Shaping a minibinder for the biotin transporter BioY

The site considered here on the biotin transporter BioY is a chemical patchwork. Arginines and acidic residues lie among prolines, glycines and histidines, spread over helices, loops and a little strand. Water solvates much of such a surface well, so a binder has to repay the cost of displacing it. Computation, not experiment, underlies every structure and every effect on binding described here.

The target sequence, which may be one domain of the protein: MFRLETEVDKERRILLGRRLHDDNWDGSPELRALRSTPAEHEVPLEVWLLDDAGELAGGMSGRTWAYWLHVDLLWVDARHRGLGLGSRLLAEAESLARDGRACTRSRLETWGFQAPDFYRKQGYEVVGEVEDYPPGVSEFILVKRLDRPAGRPPRGPRGRFPGRRGRRR

The starting minibinder, 86 residues long: MYVLTAIFQKSEGKIYWTVEIFKKTEEELKKLKEILKEIKEKKKKEPNSKVLVNLFVFEDEYGEAEKALTVEFSEEVLEKFEKLLE

Structure prediction before any mutation:
């Protein structure tokens, strides 16, 4: 006999995540193939832009897992925009992921009022849209190949586990 | 736990790597030093390779890394890793 409870519980959430991880790895040779590779663990990747005074002028924050870079945050101070610094931050993050962690692809999500054109100019392609997230705003899902020249369309991915970070700028 | 990776990248994008996982103990830190010596010897055999090394520090296998360092391999890499582990 079972009962349902709805109280938020951090310890149960952590345990649930571990249980699901174990089940997924038991059920997928593709996930198990990540063992003993640079892609096995989810690892933060960060690039910071500092001014002469050591203050933050811009930055990139993301994660690598499963040969993917997931860009979570990319920001340049308004006083420094229009100078290509966002593309410089992104390119450095992509190089670190590709060269240092064997990543072959990058992904991100961004809102339609943000800068999807910026990412398309960097070689990203829109592969999905989630409408009304929030209401009246579309969230776009973009991807890029890091291991070949920009402009070639990728083949569609087969189901893989994404990272768990959800917040976007 | 510590995770060391060393990625050897040759021209035309060919990549191979080694990955070592260590417990957070003094004995395992000695193993880390030995592995860095092996990486140095492999680089000597392939001097045209670009070699990047990572040291990632995790609480356990389920979480994200607490600390991470990625550097091009050099004679100073052990000192940089020791600073990270302080």
């Amino acid at each position: 006999m079972f009962r349902l409870e709805t109280e938020v519980d951090k310890e149960r959430r952590i345990l649930l995540g571990r249980r699901l991880h174990d089940d997924n790895w038991d059920g997928s040779p593709e996930l198990r193939a990540l063992r003993s590779t640079p892609a096995e663990h989810e690892v933060p990747l960060e690039v910071w832009l500092l001014d002469d005074a050591g203050e933050l002028a811009g930055g990139m924050s993301g994660r690598t897992w499963a040969y993917w870079l997931h860009v979570d945050l990319l920001w340049v101070d308004a006083r420094h925009r229009g100078l290509g610094l966002g593309s410089r931050l992104l390119a450095e993050a992509e190089s670190l992921a590709r060269d240092g962690r064997a990543c072959t692809r990058s992904r991100l999500e961004t809102w339609g009022f943000q800068a999807p054109d910026f990412y398309r100019k960097q070689g990203y392609e829109v592969v999905g849209e989630v409408e009304d997230y929030p209401p009246g705003v579309s969230e776009f899902i973009l991807v890029k190949r890091l291991d070949r020249p920009a402009g070639r369309p990728p083949r569609g991915p087969r189901g893989r586990f994404p990272g768990r970070r959800g917040r976007r700028r | 736990m510590y995770v060391l990776t060393a990625i050897f990248q040759k021209s035309e994008g060919k990549i191979y790597w080694t990955v070592e996982i260590f417990k957070k103990t003094e004995e395992e830190l000695k193993k880390l030093k030995e592995i860095l010596k092996e990486i140095k010897e492999k680089k000597k055999k392939e001097p045209n390779s670009k070699v990047l090394v990572n040291l990632f520090v995790f609480e356990d296998e389920y979480g994200e890394a607490e600390k991470a360092l990625t550097v091009e391999f050099s004679e100073e890499v052990l000192e940089k890793f020791e600073k990270l582990l302080e």

The binder meets the target with its strands and a loop. Its Ile7, Trp17 and Val19 gather around target Pro38, its third strand passes target Asp99, Gly100 and Arg101, and its Asp60 and Tyr62 reach target Arg18. Each variant below is made from the best design so far, called the parent, and compared with it. Swapped residues always belong to the binder.

The first variant combines Phe56→Ala and Glu64→Lys. Phe56 rests against target Val43 and Arg101, while Glu64 touches target Pro44 and sits near the like charge of Glu42. In this variant, the bond with the target is predicted to be weaker than in the parent. No reliable pose emerges, so the new contacts are unknown. Losing the ring may cost more than the charge reversal could return, but the two effects cannot be separated. The parent stays.

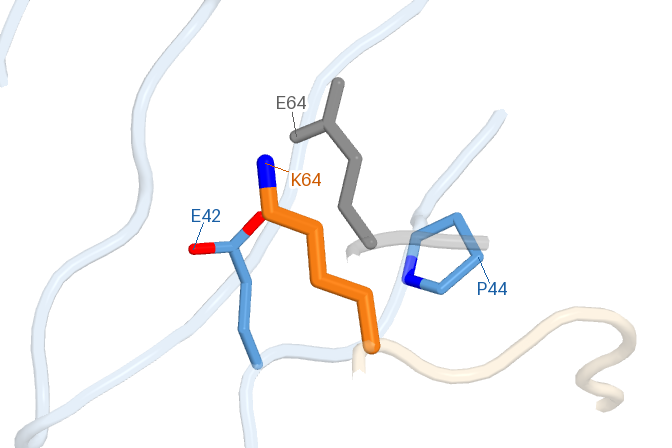
Glu64→Lys beside target Glu42 and Pro44, with the old side chain in gray, the new one in orange and the target's residues in blue. The close-ups each come from a single predicted structure, whose polar contacts are dashed; the text follows the consensus of the predictions, so the two can differ.

Next come Lys50→Arg and Phe56→Asp, both on the third strand. Lys50 forms a salt bridge with target Asp99, and Phe56 covers target Val43 and Arg101. Predicted binding deteriorates versus the parent, and the binder cannot be placed with confidence. Since arginine keeps the positive charge, the likelier culprit is the carboxylate replacing a ring beside a valine.

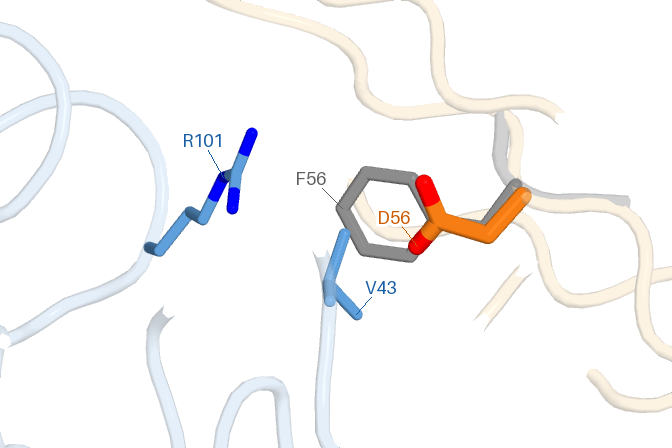
Phe56→Asp with target Val43 and Arg101.

Asn54→Thr and Glu61→Thr replace a residue that hydrogen bonds to the backbone of target Gly100 and a loop acid close to target Asp22. The computed outcome for engagement of the target is a loss. There is no trustworthy pose to inspect. Threonine may be too short to make asparagine's hydrogen bond, though neither swap is tested alone.

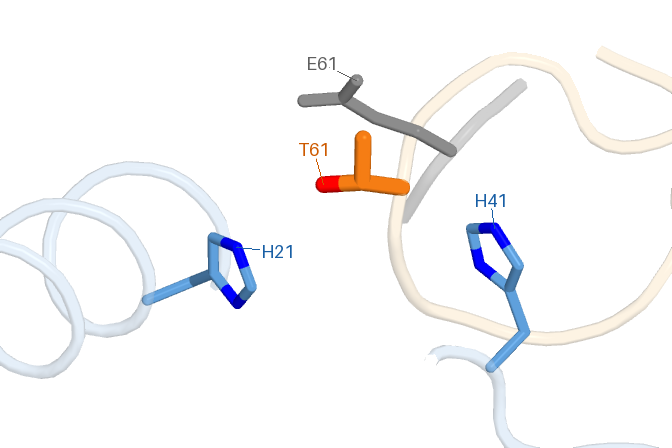
Glu61→Thr with target His21 and His41.

Leu52→Phe changes a third-strand residue that lies against target Asp99 and Gly100. In this variant, the modelled bond with the target is stronger than in the parent. The ring touches the same two residues, but the pose shifts. Binder Trp17 gains contact with target Ser36, and binder Thr70 hydrogen bonds to target Arg101. Binder Lys50 loses its salt bridge, and binder Glu61 moves away from the like charge of target Asp22. Glycine leaves its backbone exposed, and a flat ring probably covers it better than branched leucine does. This variant becomes the parent.

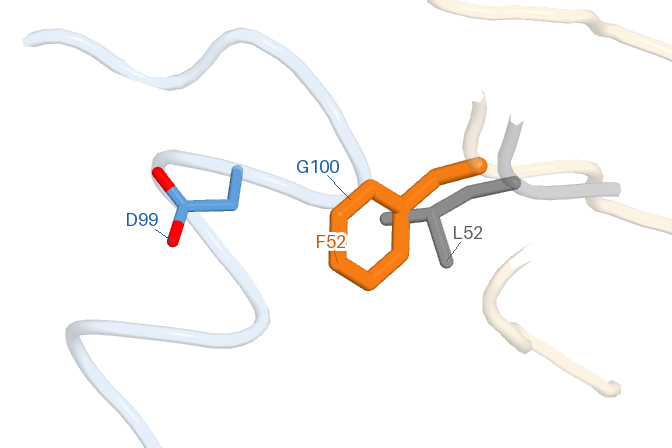
Leu52→Phe with target Asp99 and Gly100.

Thr5→Trp is paired with Phe56→Gln. Thr5, on the first strand, touches target Pro38, and Phe56 still spans target Val43 and Arg101. Predicted binding deteriorates sharply versus the parent. Trp5 reaches target Ser36, Thr37 and Pro38, but binder Trp17 and Val19 lose contacts on that same loop. Gln56 keeps only target Val43. The tryptophan may crowd out its neighbors while glutamine covers less than the ring did.

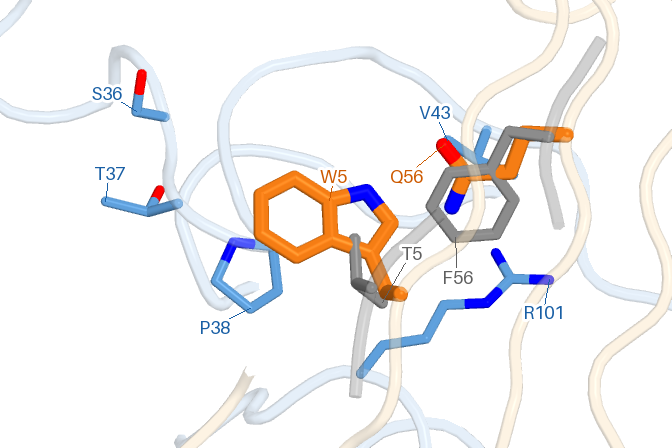
Thr5→Trp and Phe56→Gln with target Ser36, Thr37, Pro38, Val43 and Arg101.

Ile7→His and Asn54→Tyr alter, respectively, a contact with target Pro38 and the hydrogen bond to target Gly100. The predicted outcome for engagement is a large loss, with no dependable pose. Either a polar ring against proline or a bulky tyrosine in place of a compact amide could plausibly disturb the fit.

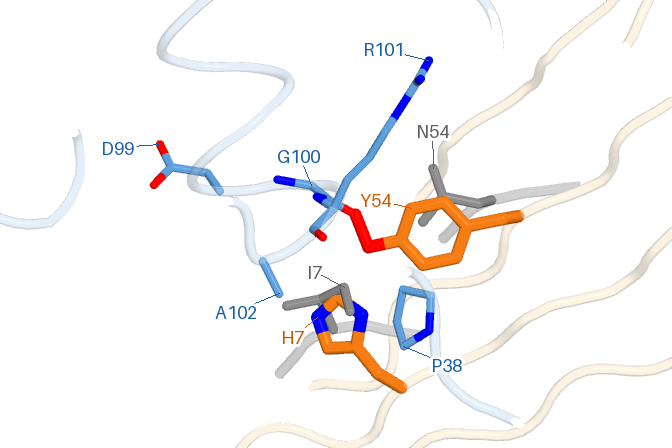
Ile7→His and Asn54→Tyr with target Pro38 and Asp99 through Ala102.

Phe52→Lys puts a positive charge where the ring lies on target Asp99 and Gly100. In this variant, the bond with the target is expected to be far weaker than in the parent. The pose is uncertain, but the single swap shows that this position matters to the prediction. A flexible, well-hydrated lysine probably cannot replace nonpolar packing, even with an aspartate nearby.

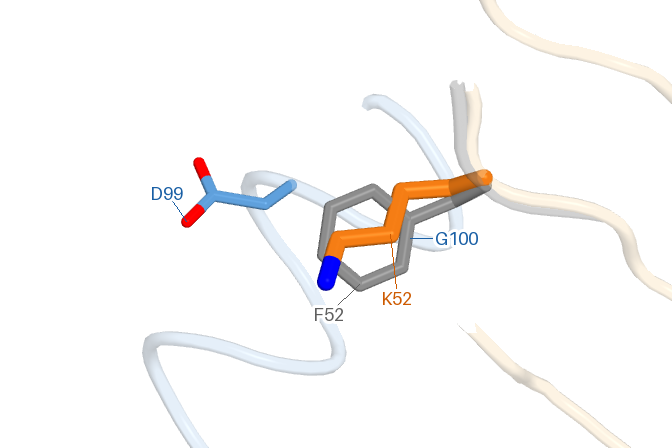
Phe52→Lys with target Asp99 and Gly100.

Glu61→Gln neutralizes a loop residue that now only grazes target His41. Predicted binding holds steady versus the parent. Glutamine makes the same glancing contact, which suggests that the charge here counts for little in this pose. The swap is not kept.

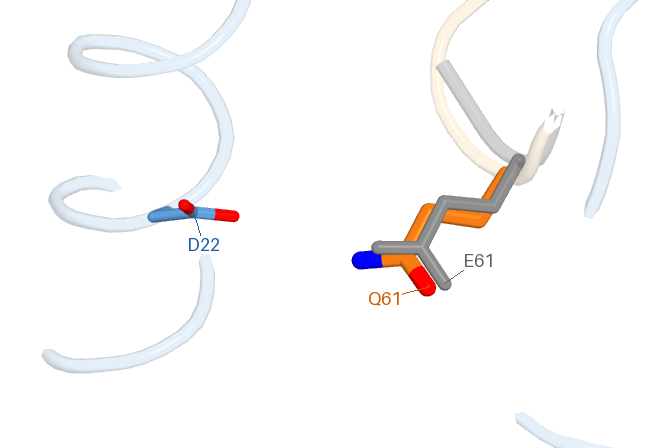
Glu61→Gln with target Asp22.

Glu12→Gln and Glu64→Gly remove two loop acids. Glu12 has no lasting contact with the target, while Glu64 presses against target Glu42 despite their like charges. The computed outcome for engagement is a loss. Gln12 stays clear of the target, and Gly64 scarcely reaches Glu42. As the pose shifts, binder Ile7 and Lys14 gain contacts while binder Thr5 and Trp17 lose some. Glycine removes the repulsion, but it also removes packing and may loosen the loop.

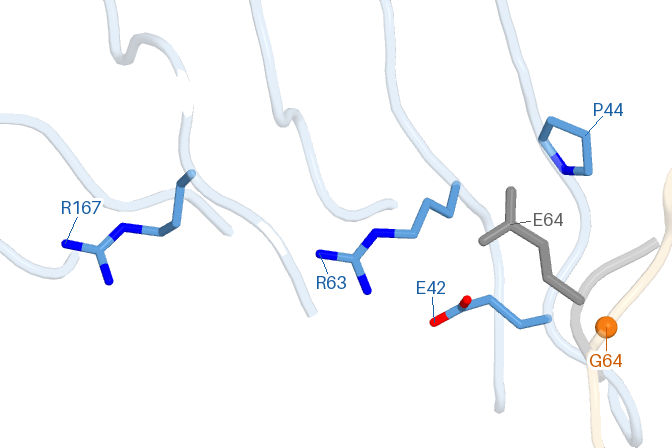
Glu64→Gly with target Glu42, Pro44, Arg63 and Arg167.

Gly13→Glu adds a side chain at a second-strand position with no steady target contact. In this variant, the modelled bond with the target is weaker than in the parent. Glu13 finds no partner either, yet the pose moves. Binder Ile7 and Gln9 gain contacts, and binder Trp17 leaves target Ser36, Thr37 and Pro38. Local contacts do not explain this; perhaps the backbone needs glycine's freedom here.

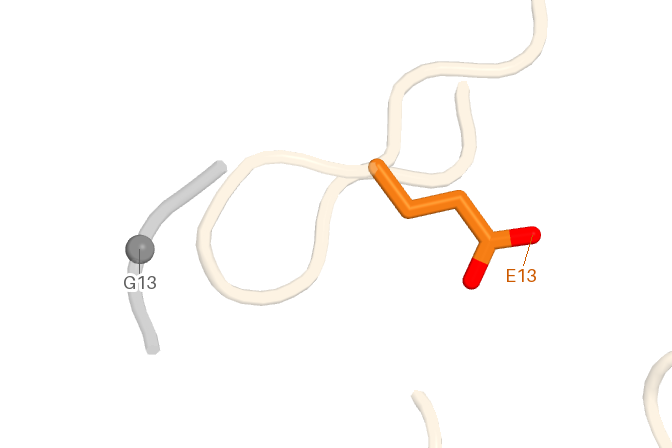
Gly13→Glu, with the old binder laid onto the new pose and no target residue near enough to draw.

Met1→Phe comes with Phe52→Asn. Met1 brushes target His41, and Phe52 covers target Asp99 and Gly100. Predicted binding deteriorates greatly versus the parent, and no convincing pose is found. The earlier lysine result points toward the lost ring at position 52, although Phe1 may contribute.

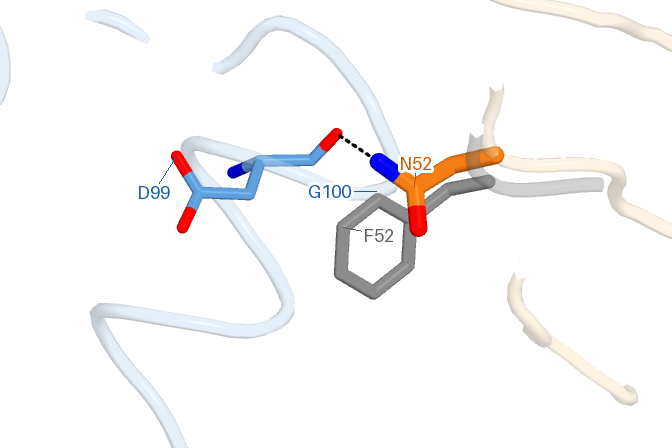
Phe52→Asn with target Asp99 and Gly100.

Phe56→Asp and Phe58→Met replace two third-strand rings, the first on target Val43 and Arg101 and the second on target His41. The predicted outcome for engagement is a large loss. In a shifted pose, Met58 retains target His41 and binder Ile7 gains target Gly100, but Asp56 touches only target Val43. It forms no salt bridge with target Arg101, so it probably sheds water without compensation.

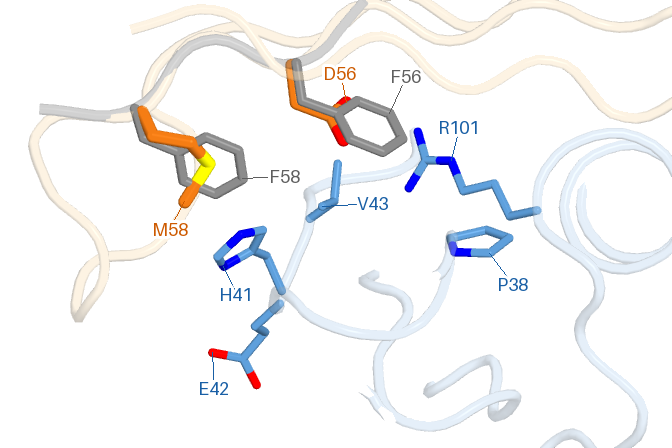
Phe56→Asp and Phe58→Met with target Pro38, His41, Glu42, Val43 and Arg101.

Ala65→Pro changes a loop residue that touches target Val43 and shares a backbone hydrogen bond with target Glu42. In this variant, the computed bond with the target is weaker than in the parent. Proline contacts target Val43 and Pro44, but the hydrogen bond disappears, the pose shifts, and binder Thr5 and Glu64 lose packing. The likely cause is that proline has no backbone NH to donate.

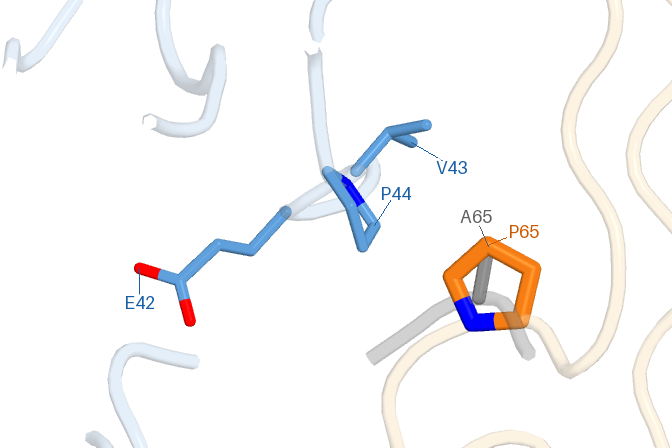
Ala65→Pro with target Glu42, Val43 and Pro44.

Val3→Gln and Glu61→His alter a first-strand residue and a loop residue that both skim target His41. Predicted binding deteriorates steeply versus the parent. Both new side chains remain marginal at His41, with Gln3 also grazing target Thr37, but the pose shifts and binder Trp17 loses target Ser36 through Pro38. That loss may be the reason, though the faint contacts of the swapped residues do not explain the movement.

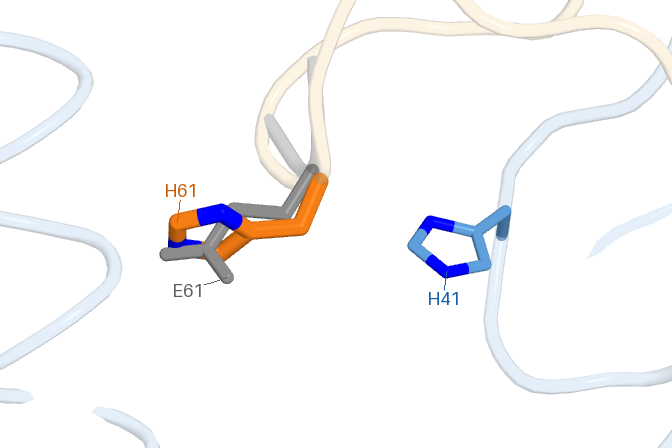
Glu61→His with target His41.

Ser49→Ala is combined with Ala65→Pro. Ser49 is a loop residue without a steady target partner, and Ala65 holds the backbone of target Glu42 and touches Val43. The modelled outcome for engagement is a loss. Ala49 makes no lasting contact, and Pro65 again meets target Val43 and Pro44 without the hydrogen bond. The shifted pose gains contacts elsewhere, including the salt bridge from binder Lys50 to target Asp99, but these apparently do not compensate.

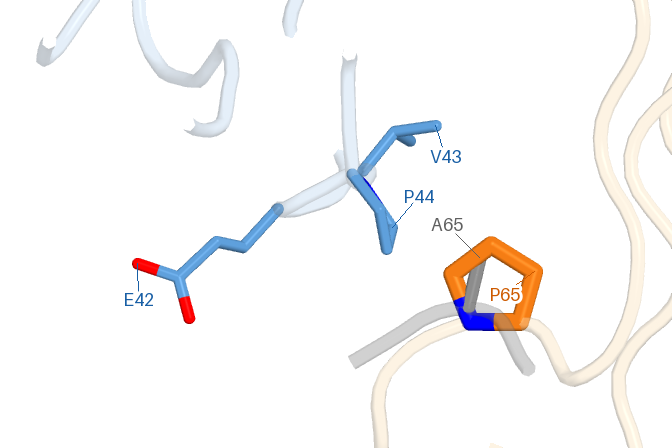
Ala65→Pro in the paired variant, with target Glu42, Val43 and Pro44.

Gln9→Asn and Lys14→Glu lie on the first and second strands. Gln9 only just reaches target Asp99, and Lys14 has no stable contact. In this variant, the bond with the target is predicted to be stronger than in the parent. Asn9 nestles against target Asp99 and hydrogen bonds to its backbone, while Glu14 forms a salt bridge with target Arg155. The pose shifts, bringing binder Ile7 onto target Gly100. The shorter amide may fit better, and the acid may suit this arginine-rich stretch, but neither can be credited alone. Both pass into the new parent.

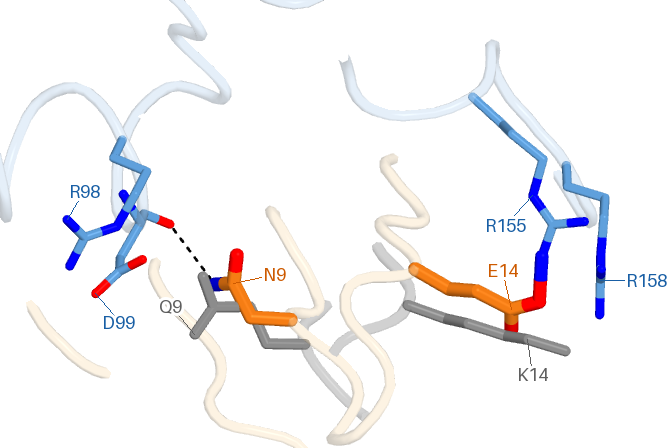
Lys14→Glu and Gln9→Asn with target Arg98, Asp99, Arg155 and Arg158.

Glu20→Asp shortens a second-strand acid that pairs with target Arg164, and Glu64→Ile replaces the acid lying against target Glu42. Predicted binding improves over the parent. Asp20 loses the salt bridge and hardly reaches Arg164, while Ile64 lies against target Glu42 and Pro44. Isoleucine plausibly removes repulsion while supplying the packing that glycine could not, although its share is not isolated. Both swaps are carried forward.

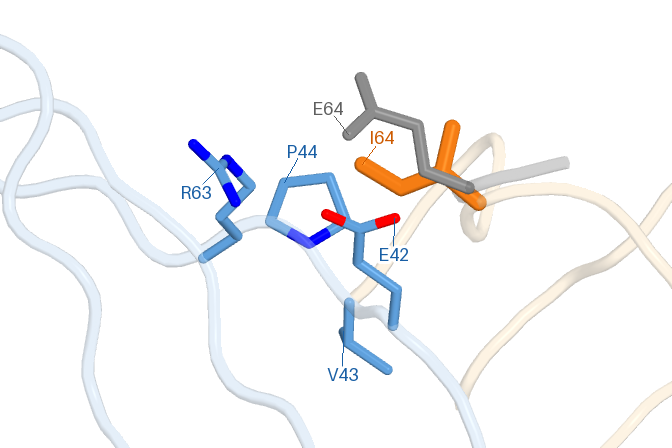
Glu64→Ile with target Glu42, Val43, Pro44 and Arg63.

Thr18→Asp changes a second-strand residue in light contact with target Pro157. The computed outcome for engagement is essentially no change. Asp18 forms a salt bridge with target Arg164, and binder Ile64 gains contact with target Val43. The ion pair may only repay the cost of desolvating its charges. The parent is retained.

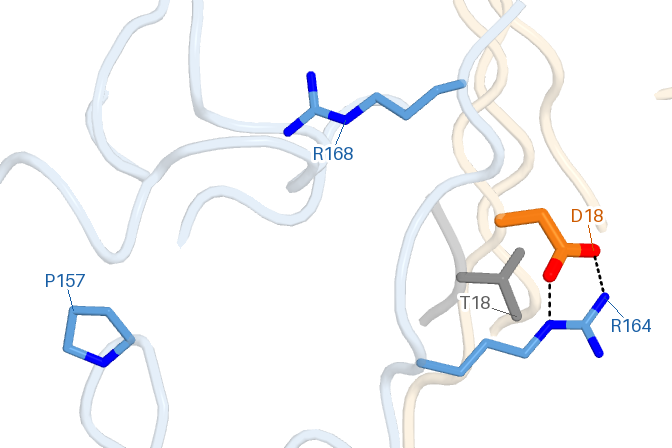
Thr18→Asp with target Pro157, Arg164 and Arg168.

The best design overall carries Gln9→Asn, Lys14→Glu, Glu20→Asp, Leu52→Phe and Glu64→Ile. It is predicted to bind far better than the starting design, and its interface is modelled with confidence.

Its sequence: MYVLTAIFNKSEGEIYWTVDIFKKTEEELKKLKEILKEIKEKKKKEPNSKVFVNLFVFEDEYGIAEKALTVEFSEEVLEKFEKLLE

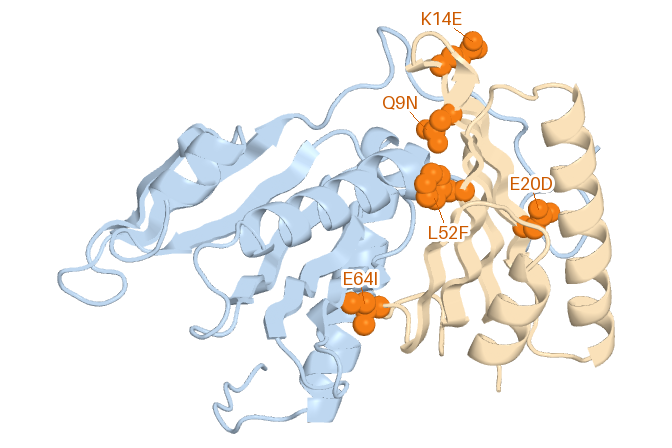
The whole final complex, with the target in pale blue, the binder in pale orange and the side chains that differ from the start as orange spheres.

Against this target, the predictions favor nonpolar packing held in place by hydrogen bonds to the target's backbone. The clearest preference is for phenylalanine at binder position 52, over target Asp99 and Gly100. Binder Phe56, on target Val43 and Arg101, also seems worth keeping: every variant replacing it fares worse, though each carries a second swap. Binder Thr5, Ile7, Trp17 and Val19 cover the target loop around Pro38, and binder Phe58 covers target His41. At binder position 64, the favored design has an uncharged side chain large enough to reach target Glu42 and Pro44.

The favored polar contacts come from compact asparagines at binder positions 9 and 54, facing the backbone of target Asp99 and Gly100, and from the backbone of binder Ala65, facing target Glu42. Binder Asp60, Tyr62 and Thr70 pair with target Arg18, Asp22 and Arg101, respectively, but are untested. Salt bridges are a less dependable guide: two are lost in improved variants, the one from binder Asp18 brings no gain, and the one from binder Glu14 is not among the final design's main contacts. The predictions argue against polar or charged replacements at binder positions 52 and 56, proline at 65, glutamate in place of Gly13, and changes that draw binder Trp17 away from the target's Ser36 to Pro38 loop.